A glycine, set between a proline and a serine where a loop runs into a helix, leaves a stretch of exposed backbone on the BRCT domain of Thermosipho africanus DNA ligase. This domain was the target for an 85-residue helical minibinder. All structures and effects on binding described here were computed with a model, not measured.

Target: KKSSKLAGLTFVITGKFNSFTREEVKEIIEKLGGKVTNTVSSKTDYLLVGEKPGSKYQKALELGVKIINEDEFKKMIID

Starting binder: SEADRRERRRLMRIVRILMRIIGRIIRYMERAGGIPEELQQMGQYIYNDLEQVRDGDFTLQEIREMIREIIRNIRLLIRLIRAAQ

In silico complex, binder last:
Amino acid sequence: KKSSKLAGLTFVITGKFNSFTREEVKEIIEKLGGKVTNTVSSKTDYLLVGEKPGSKYQKALELGVKIINEDEFKKMIID
Amino acid sequence: SEADRRERRRLMRIVRILMRIIGRIIRYMERAGGIPEELQQMGQYIYNDLEQVRDGDFTLQEIREMIREIIRNIRLLIRLIRAAQ
Repeated sequence: KKSSKLAGLTFVITGKFNSFTREEVKEIIEKLGGKVTNTVSSKTDYLLVGEKPGSKYQKALELGVKIINEDEFKKMIID
Repeated sequence: SEADRRERRRLMRIVRILMRIIGRIIRYMERAGGIPEELQQMGQYIYNDLEQVRDGDFTLQEIREMIREIIRNIRLLIRLIRAAQ
């Protein structure tokens, strides 16, 4: 029912999360139809940011990529 | 494979070297004074990138790509520090 909730959306992940490992986050996104890449580009829909983010955070700001935190991600995947 | 483990060890040695380099750049900025806070934050982001490579579960190809980008960012940071002085 919710296997396509994130269909067509591309995520990049930076930092560490409290509720999930990086691998768990990637699995969740992919099961919901999304895609995870390692490089922020103009085609990136969201930068998912955890604690101690790296340089991808600055790149997302420069490119105008929408940045969401762990709590926002949790809300996105509920339902 | 044994070849993959050897390559991973080589890449981790590079990561450790880069961590020492960025650490010294960060200390330099702290001691020099007058360096914009944006550049200090950039240094911290680069350090965080290296920690993620060291501690993460990335493929060899991903690690190579991450290291290449980190090196570019270190070079940029050095240029920006020079421009700020």

Each trial was compared with the parent sequence, the best design up to that point.

## Trial 1: Y45S

The binder's Tyr45, in helix 2, lay across the target's Pro53, Gly54, Ser55, Tyr57 and Gln58. With serine there, the design was less likely to bind, by the model. No reliable pose emerged, probably because serine is too small to cover this patch.

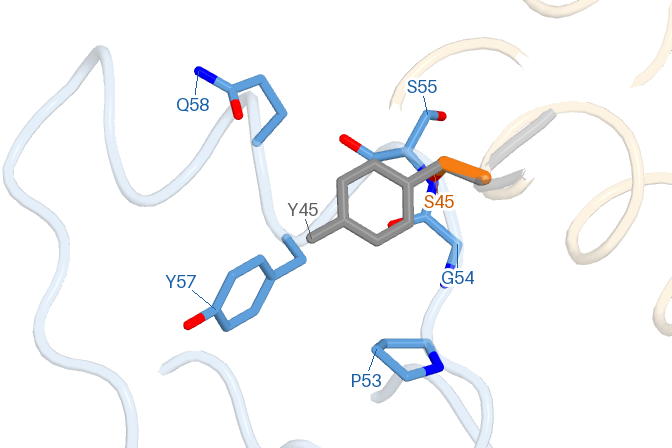
Y45S laid onto the parent's pose beside target Pro53, Gly54, Ser55, Tyr57 and Gln58, with the old side chain gray, the new one orange and the target's residues blue. In every panel, a dashed line is a polar contact in that particular model; only those that persist from model to model count as bonds in the text.

## Trial 2: E38A/M66D

Neither Glu38 in the binder's helix 2 nor Met66 in helix 3 had a steady contact with the target. The model judged the variant far more likely to bind, and it became the parent sequence.

Ala38 made no steady contact either, but Asp66 hydrogen-bonded to target Asn38 and formed a salt bridge with target Lys56. Elsewhere, binder Gln52 engaged target Gly15, and binder Glu62 paired with target Arg22. A carboxylate plausibly suits this polar, basic patch better than methionine, although the two substitutions were not tested separately.

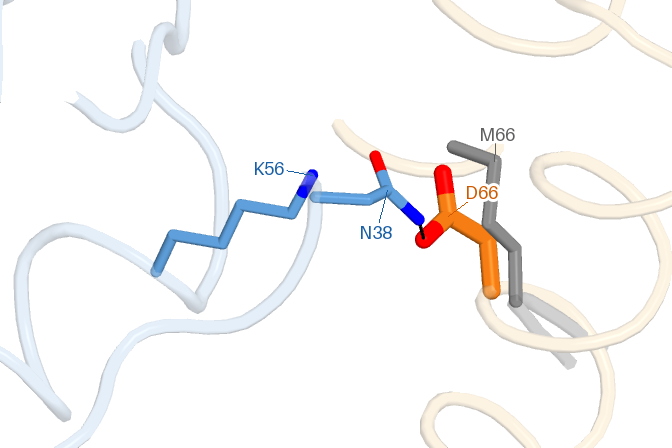
M66D with target Asn38 and Lys56.

## Trial 3: Y45N/D66F

These substitutions replaced the binder's ring on the Pro53 patch and its aspartate at target Asn38 and Lys56. Binding became far less likely by the model, which found no dependable pose. Losing either the packing or the charge pair could have been responsible.

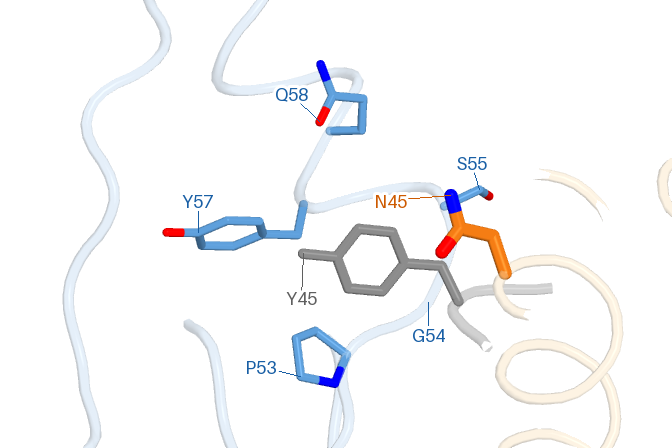
Y45N with target Pro53, Gly54, Ser55, Tyr57 and Gln58.

## Trial 4: F58Y/D66E

Phe58, in the binder's loop between helices 2 and 3, rested against target Arg22, while Asp66 held target Asn38 and Lys56. The variant was less likely to bind, by the model. Tyr58 still leaned on Arg22, and Glu66 kept the salt bridge but lost the hydrogen bond to Asn38. Glutamate may be too long to serve both partners, though the added hydroxyl at position 58 could also have mattered.

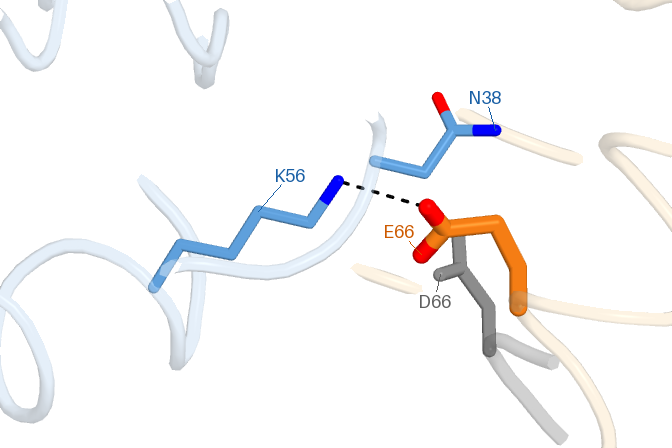
D66E with target Asn38 and Lys56.

## Trial 5: F58Q/D66Q

Glutamine replaced both binder Phe58, on target Arg22, and binder Asp66, at target Asn38 and Lys56. The modelled likelihood of binding fell sharply, and the binder could not be placed with confidence. Glutamine offers neither a flat ring for arginine nor a charge for lysine, so both losses may have contributed.

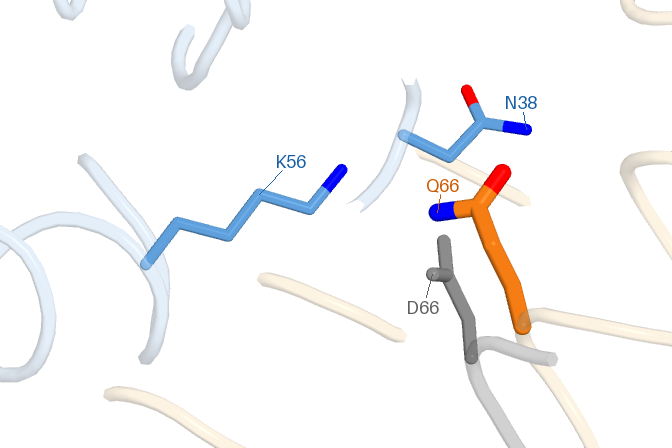
D66Q with target Asn38 and Lys56.

## Trial 6: I71R

Ile71, in the binder's helix 3, had no steady partner on the target. The model found the variant about as likely to bind as the parent sequence, which was retained. Arg71 also stayed clear of the target, presumably explaining why so different a side chain mattered little.

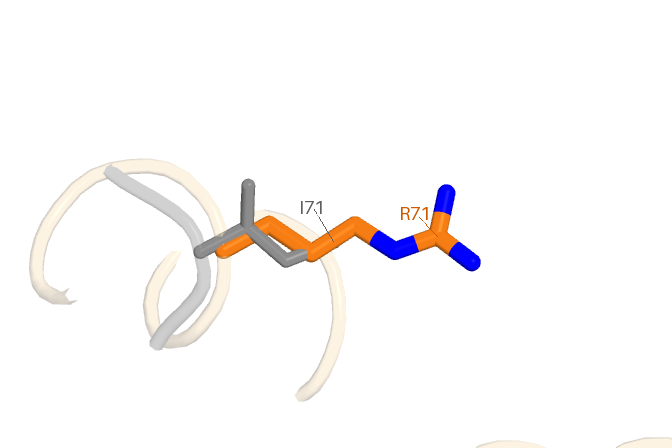
I71R, with no target residue close enough to be drawn.

## Trial 7: Y45W

Tryptophan replaced the binder tyrosine that spanned target Pro53, Gly54, Ser55, Tyr57 and Gln58. By the model, this design was far less likely to bind. Trp45 kept most of that footprint but lost Pro53. The patch apparently needs a ring of a particular shape, and extra aromatic surface did not compensate.

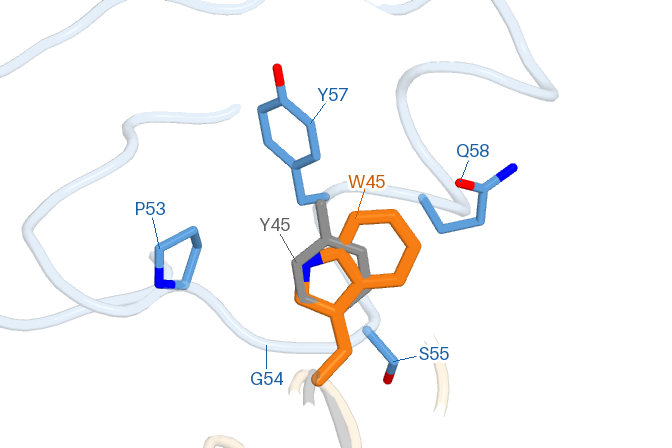
Y45W with target Pro53, Gly54, Ser55, Tyr57 and Gln58.

## Trial 8: E62Y

The binder's Glu62, in helix 3, formed salt bridges with target Arg22 and Lys26 and lay against target Asn38. Tyrosine made binding far less likely in the model. It preserved only the packing on Asn38, and binder Asp57 no longer sat near the like-charged target Glu23. The lost salt bridges probably outweighed any relief from that repulsion.

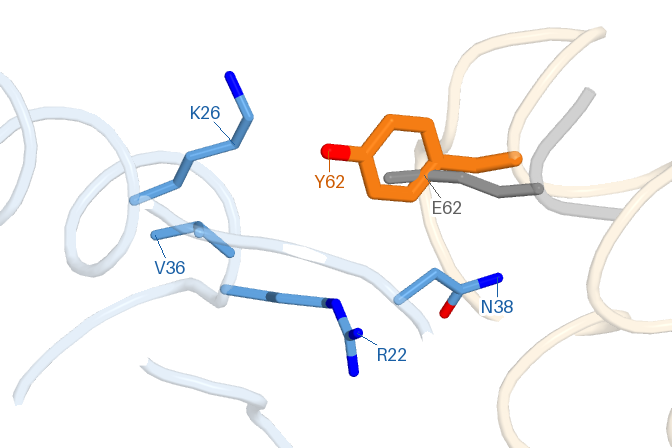
E62Y with target Arg22, Lys26, Val36 and Asn38.

## Trial 9: N73F

Asn73, in the binder's helix 3, hydrogen-bonded to target Ser55. The model rated the phenylalanine variant less likely to bind. Phe73 rested against the serine but could not hydrogen-bond to it, suggesting that this spot prefers a polar partner.

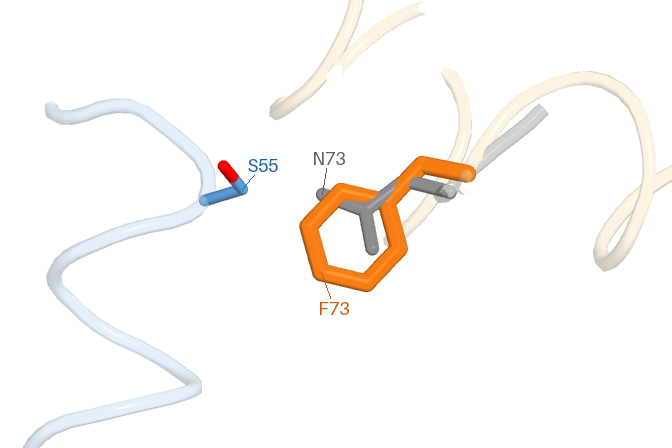
N73F with target Ser55.

## Trial 10: G23F/D66F

Gly23, in the binder's helix 1, made no steady target contact, whereas Asp66 engaged target Asn38 and Lys56. The pair of substitutions left the design far less likely to bind, by the model.

Phe23 found no partner, and Phe66 merely lay against Asn38. Binder Glu62 also lost its salt bridges, and binder Gln52 its packing on target Gly15. Removing the charge at position 66 may have loosened the surrounding contacts, but Phe23 could have disturbed the binder's own fold.

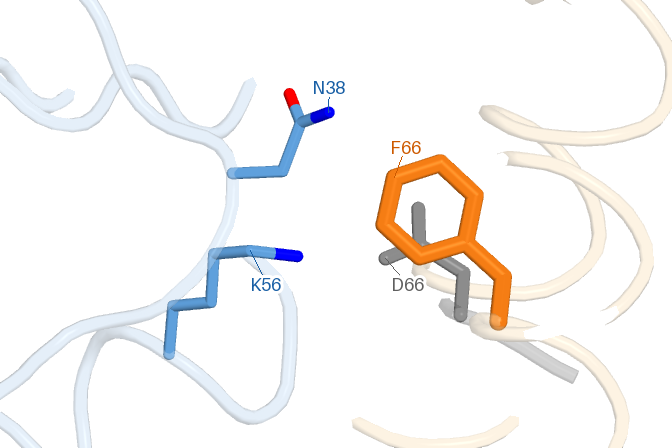
D66F with target Asn38 and Lys56.

## Trial 11: L76K

Leu76, in the binder's helix 3, had no steady contact with the target. With lysine there, the design was more likely to bind, by the model, and became the parent sequence, carrying E38A/M66D/L76K. Lys76 only grazed the target's Glu62. Attraction between their opposite charges is plausible, but so faint a contact does not explain the gain.

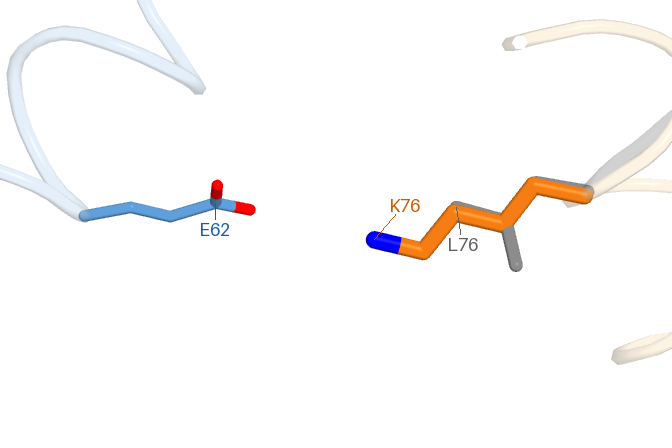
L76K with target Glu62.

## Trial 12: Y45L/F58Q

Both substitutions removed binder rings: Tyr45 from the Pro53 patch and Phe58 from target Arg22. The model saw far less chance of binding. Leu45 reached only target Gly54 and Ser55, while Gln58 still touched Arg22. Binder Gln52 lost contacts with target Gly15 and Lys52, and binder Glu62 lost its salt bridge. Leucine's smaller footprint is a likely cause, though F58Q may share the blame.

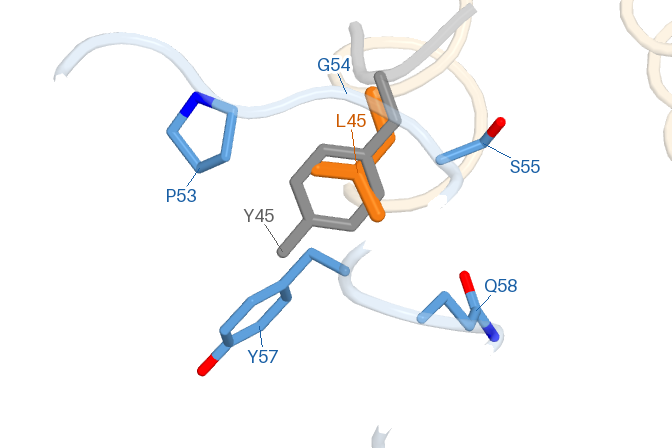
Y45L with target Pro53, Gly54, Ser55, Tyr57 and Gln58.

## Trial 13: Y45R/Q52E

Binder Tyr45 covered the Pro53 patch, while Gln52, also in helix 2, hydrogen-bonded to the backbone of target Gly15 and Lys52. This variant was far less likely to bind, according to the model.

Arg45 missed target Pro53 and Gln58. Glu52 kept the bond to Gly15 but traded target Lys52 for Thr14. Binder Asp57 replaced Glu62 as the partner of target Arg22, and helix 3 lost bonds to target Asn38 and Lys56. The interface seems to have shifted, and either substitution could have moved it.

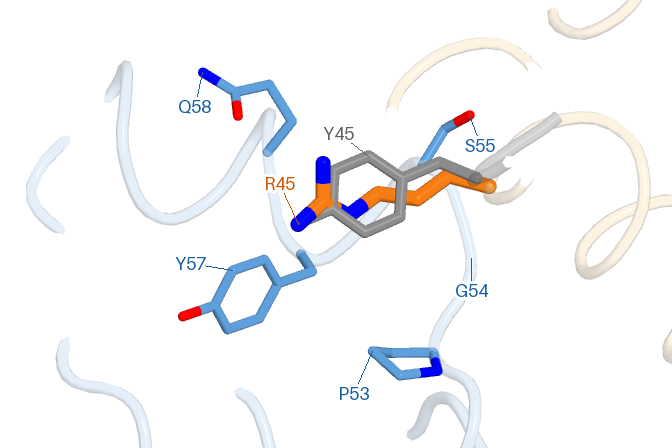
Y45R with target Pro53, Gly54, Ser55, Tyr57 and Gln58.

## Trial 14: M42S/E62K

Met42, in the binder's helix 2, just brushed target Gln58, and binder Glu62 paired with target Arg22 and lay against Asn38. Binding was less likely, by the model.

Ser42 hydrogen-bonded to target Gln58 and Lys62 to target Asn38, but the lysine also brought positive charge beside Arg22. The salt bridge to target Lys56 passed from binder Asp66 to Glu69. The charge reversal probably hurt, with the new bonds perhaps softening the loss.

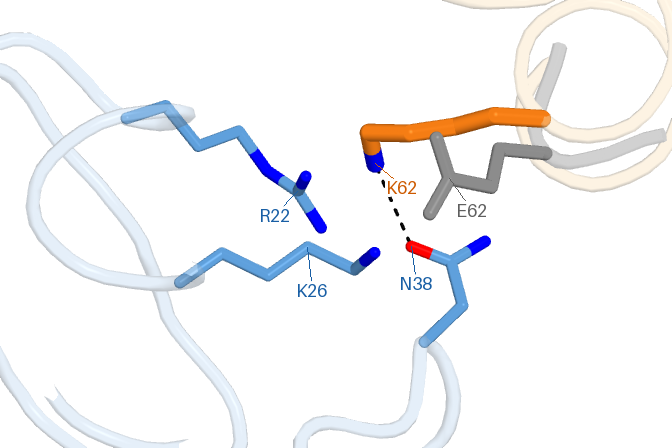
E62K with target Arg22, Lys26 and Asn38.

## Trial 15: D57N

Asp57, in the binder's loop, sat near the like-charged target Glu23. The modelled likelihood of binding was essentially unchanged, so the parent sequence stood. Asn57 rested against Glu23 without the charge conflict, suggesting that the repulsion had cost little.

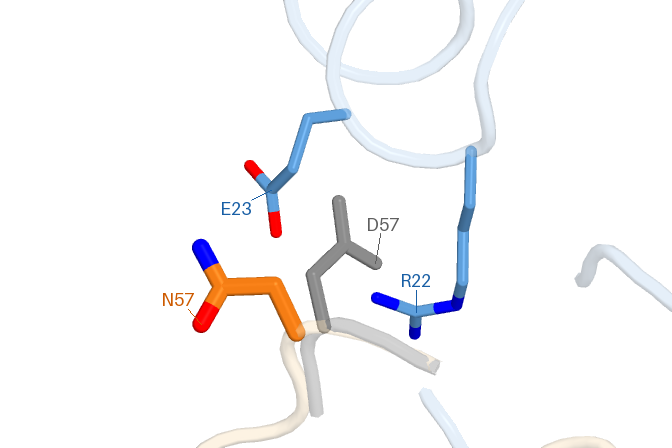
D57N with target Arg22 and Glu23.

## Trial 16: E62Q

Binder Glu62 formed a salt bridge with target Arg22 and packed against target Asn38. With glutamine, the design was far less likely to bind, by the model. Gln62 lost the bridge and scarcely reached Asn38. Because the two side chains are similar in size, the missing charge is the likeliest reason.

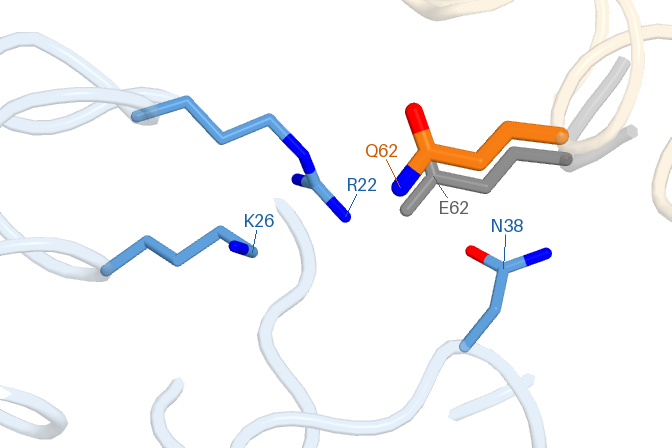
E62Q with target Arg22, Lys26 and Asn38.

## The final design

The best design overall carried E38A/M66D/L76K. The model placed it confidently and judged it far more likely to bind than the starting binder.

Final binder: SEADRRERRRLMRIVRILMRIIGRIIRYMERAGGIPEALQQMGQYIYNDLEQVRDGDFTLQEIREDIREIIRNIRKLIRLIRAAQ

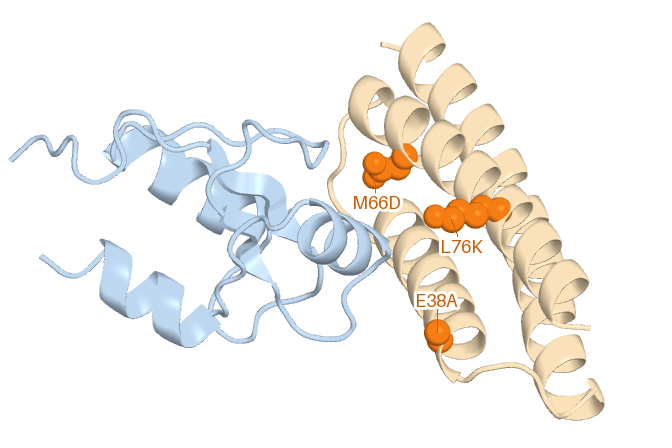
The final complex, with the target pale blue, the binder pale orange and the side chains that differ from the start as orange spheres.

The predictions favor tyrosine at binder position 45, spread over the target patch from Pro53 to Gln58. Beside it, binder Asn48, Asp49 and Gln52 hydrogen-bonded to exposed target backbone and Glu51 paired with target Lys52, though none was tested alone. Helix 3 was best served by glutamate at 62 for target Arg22, aspartate at 66 for target Asn38 and Lys56, and asparagine at 73 for target Ser55. Lysine at 76 helped for uncertain reasons, while the case for phenylalanine at 58 rested on paired substitutions.

The predictions argue against shrinking or enlarging the binder's Tyr45, removing the negative charge at 62 or 66, and putting a hydrophobic ring in place of the hydrogen bond at 73.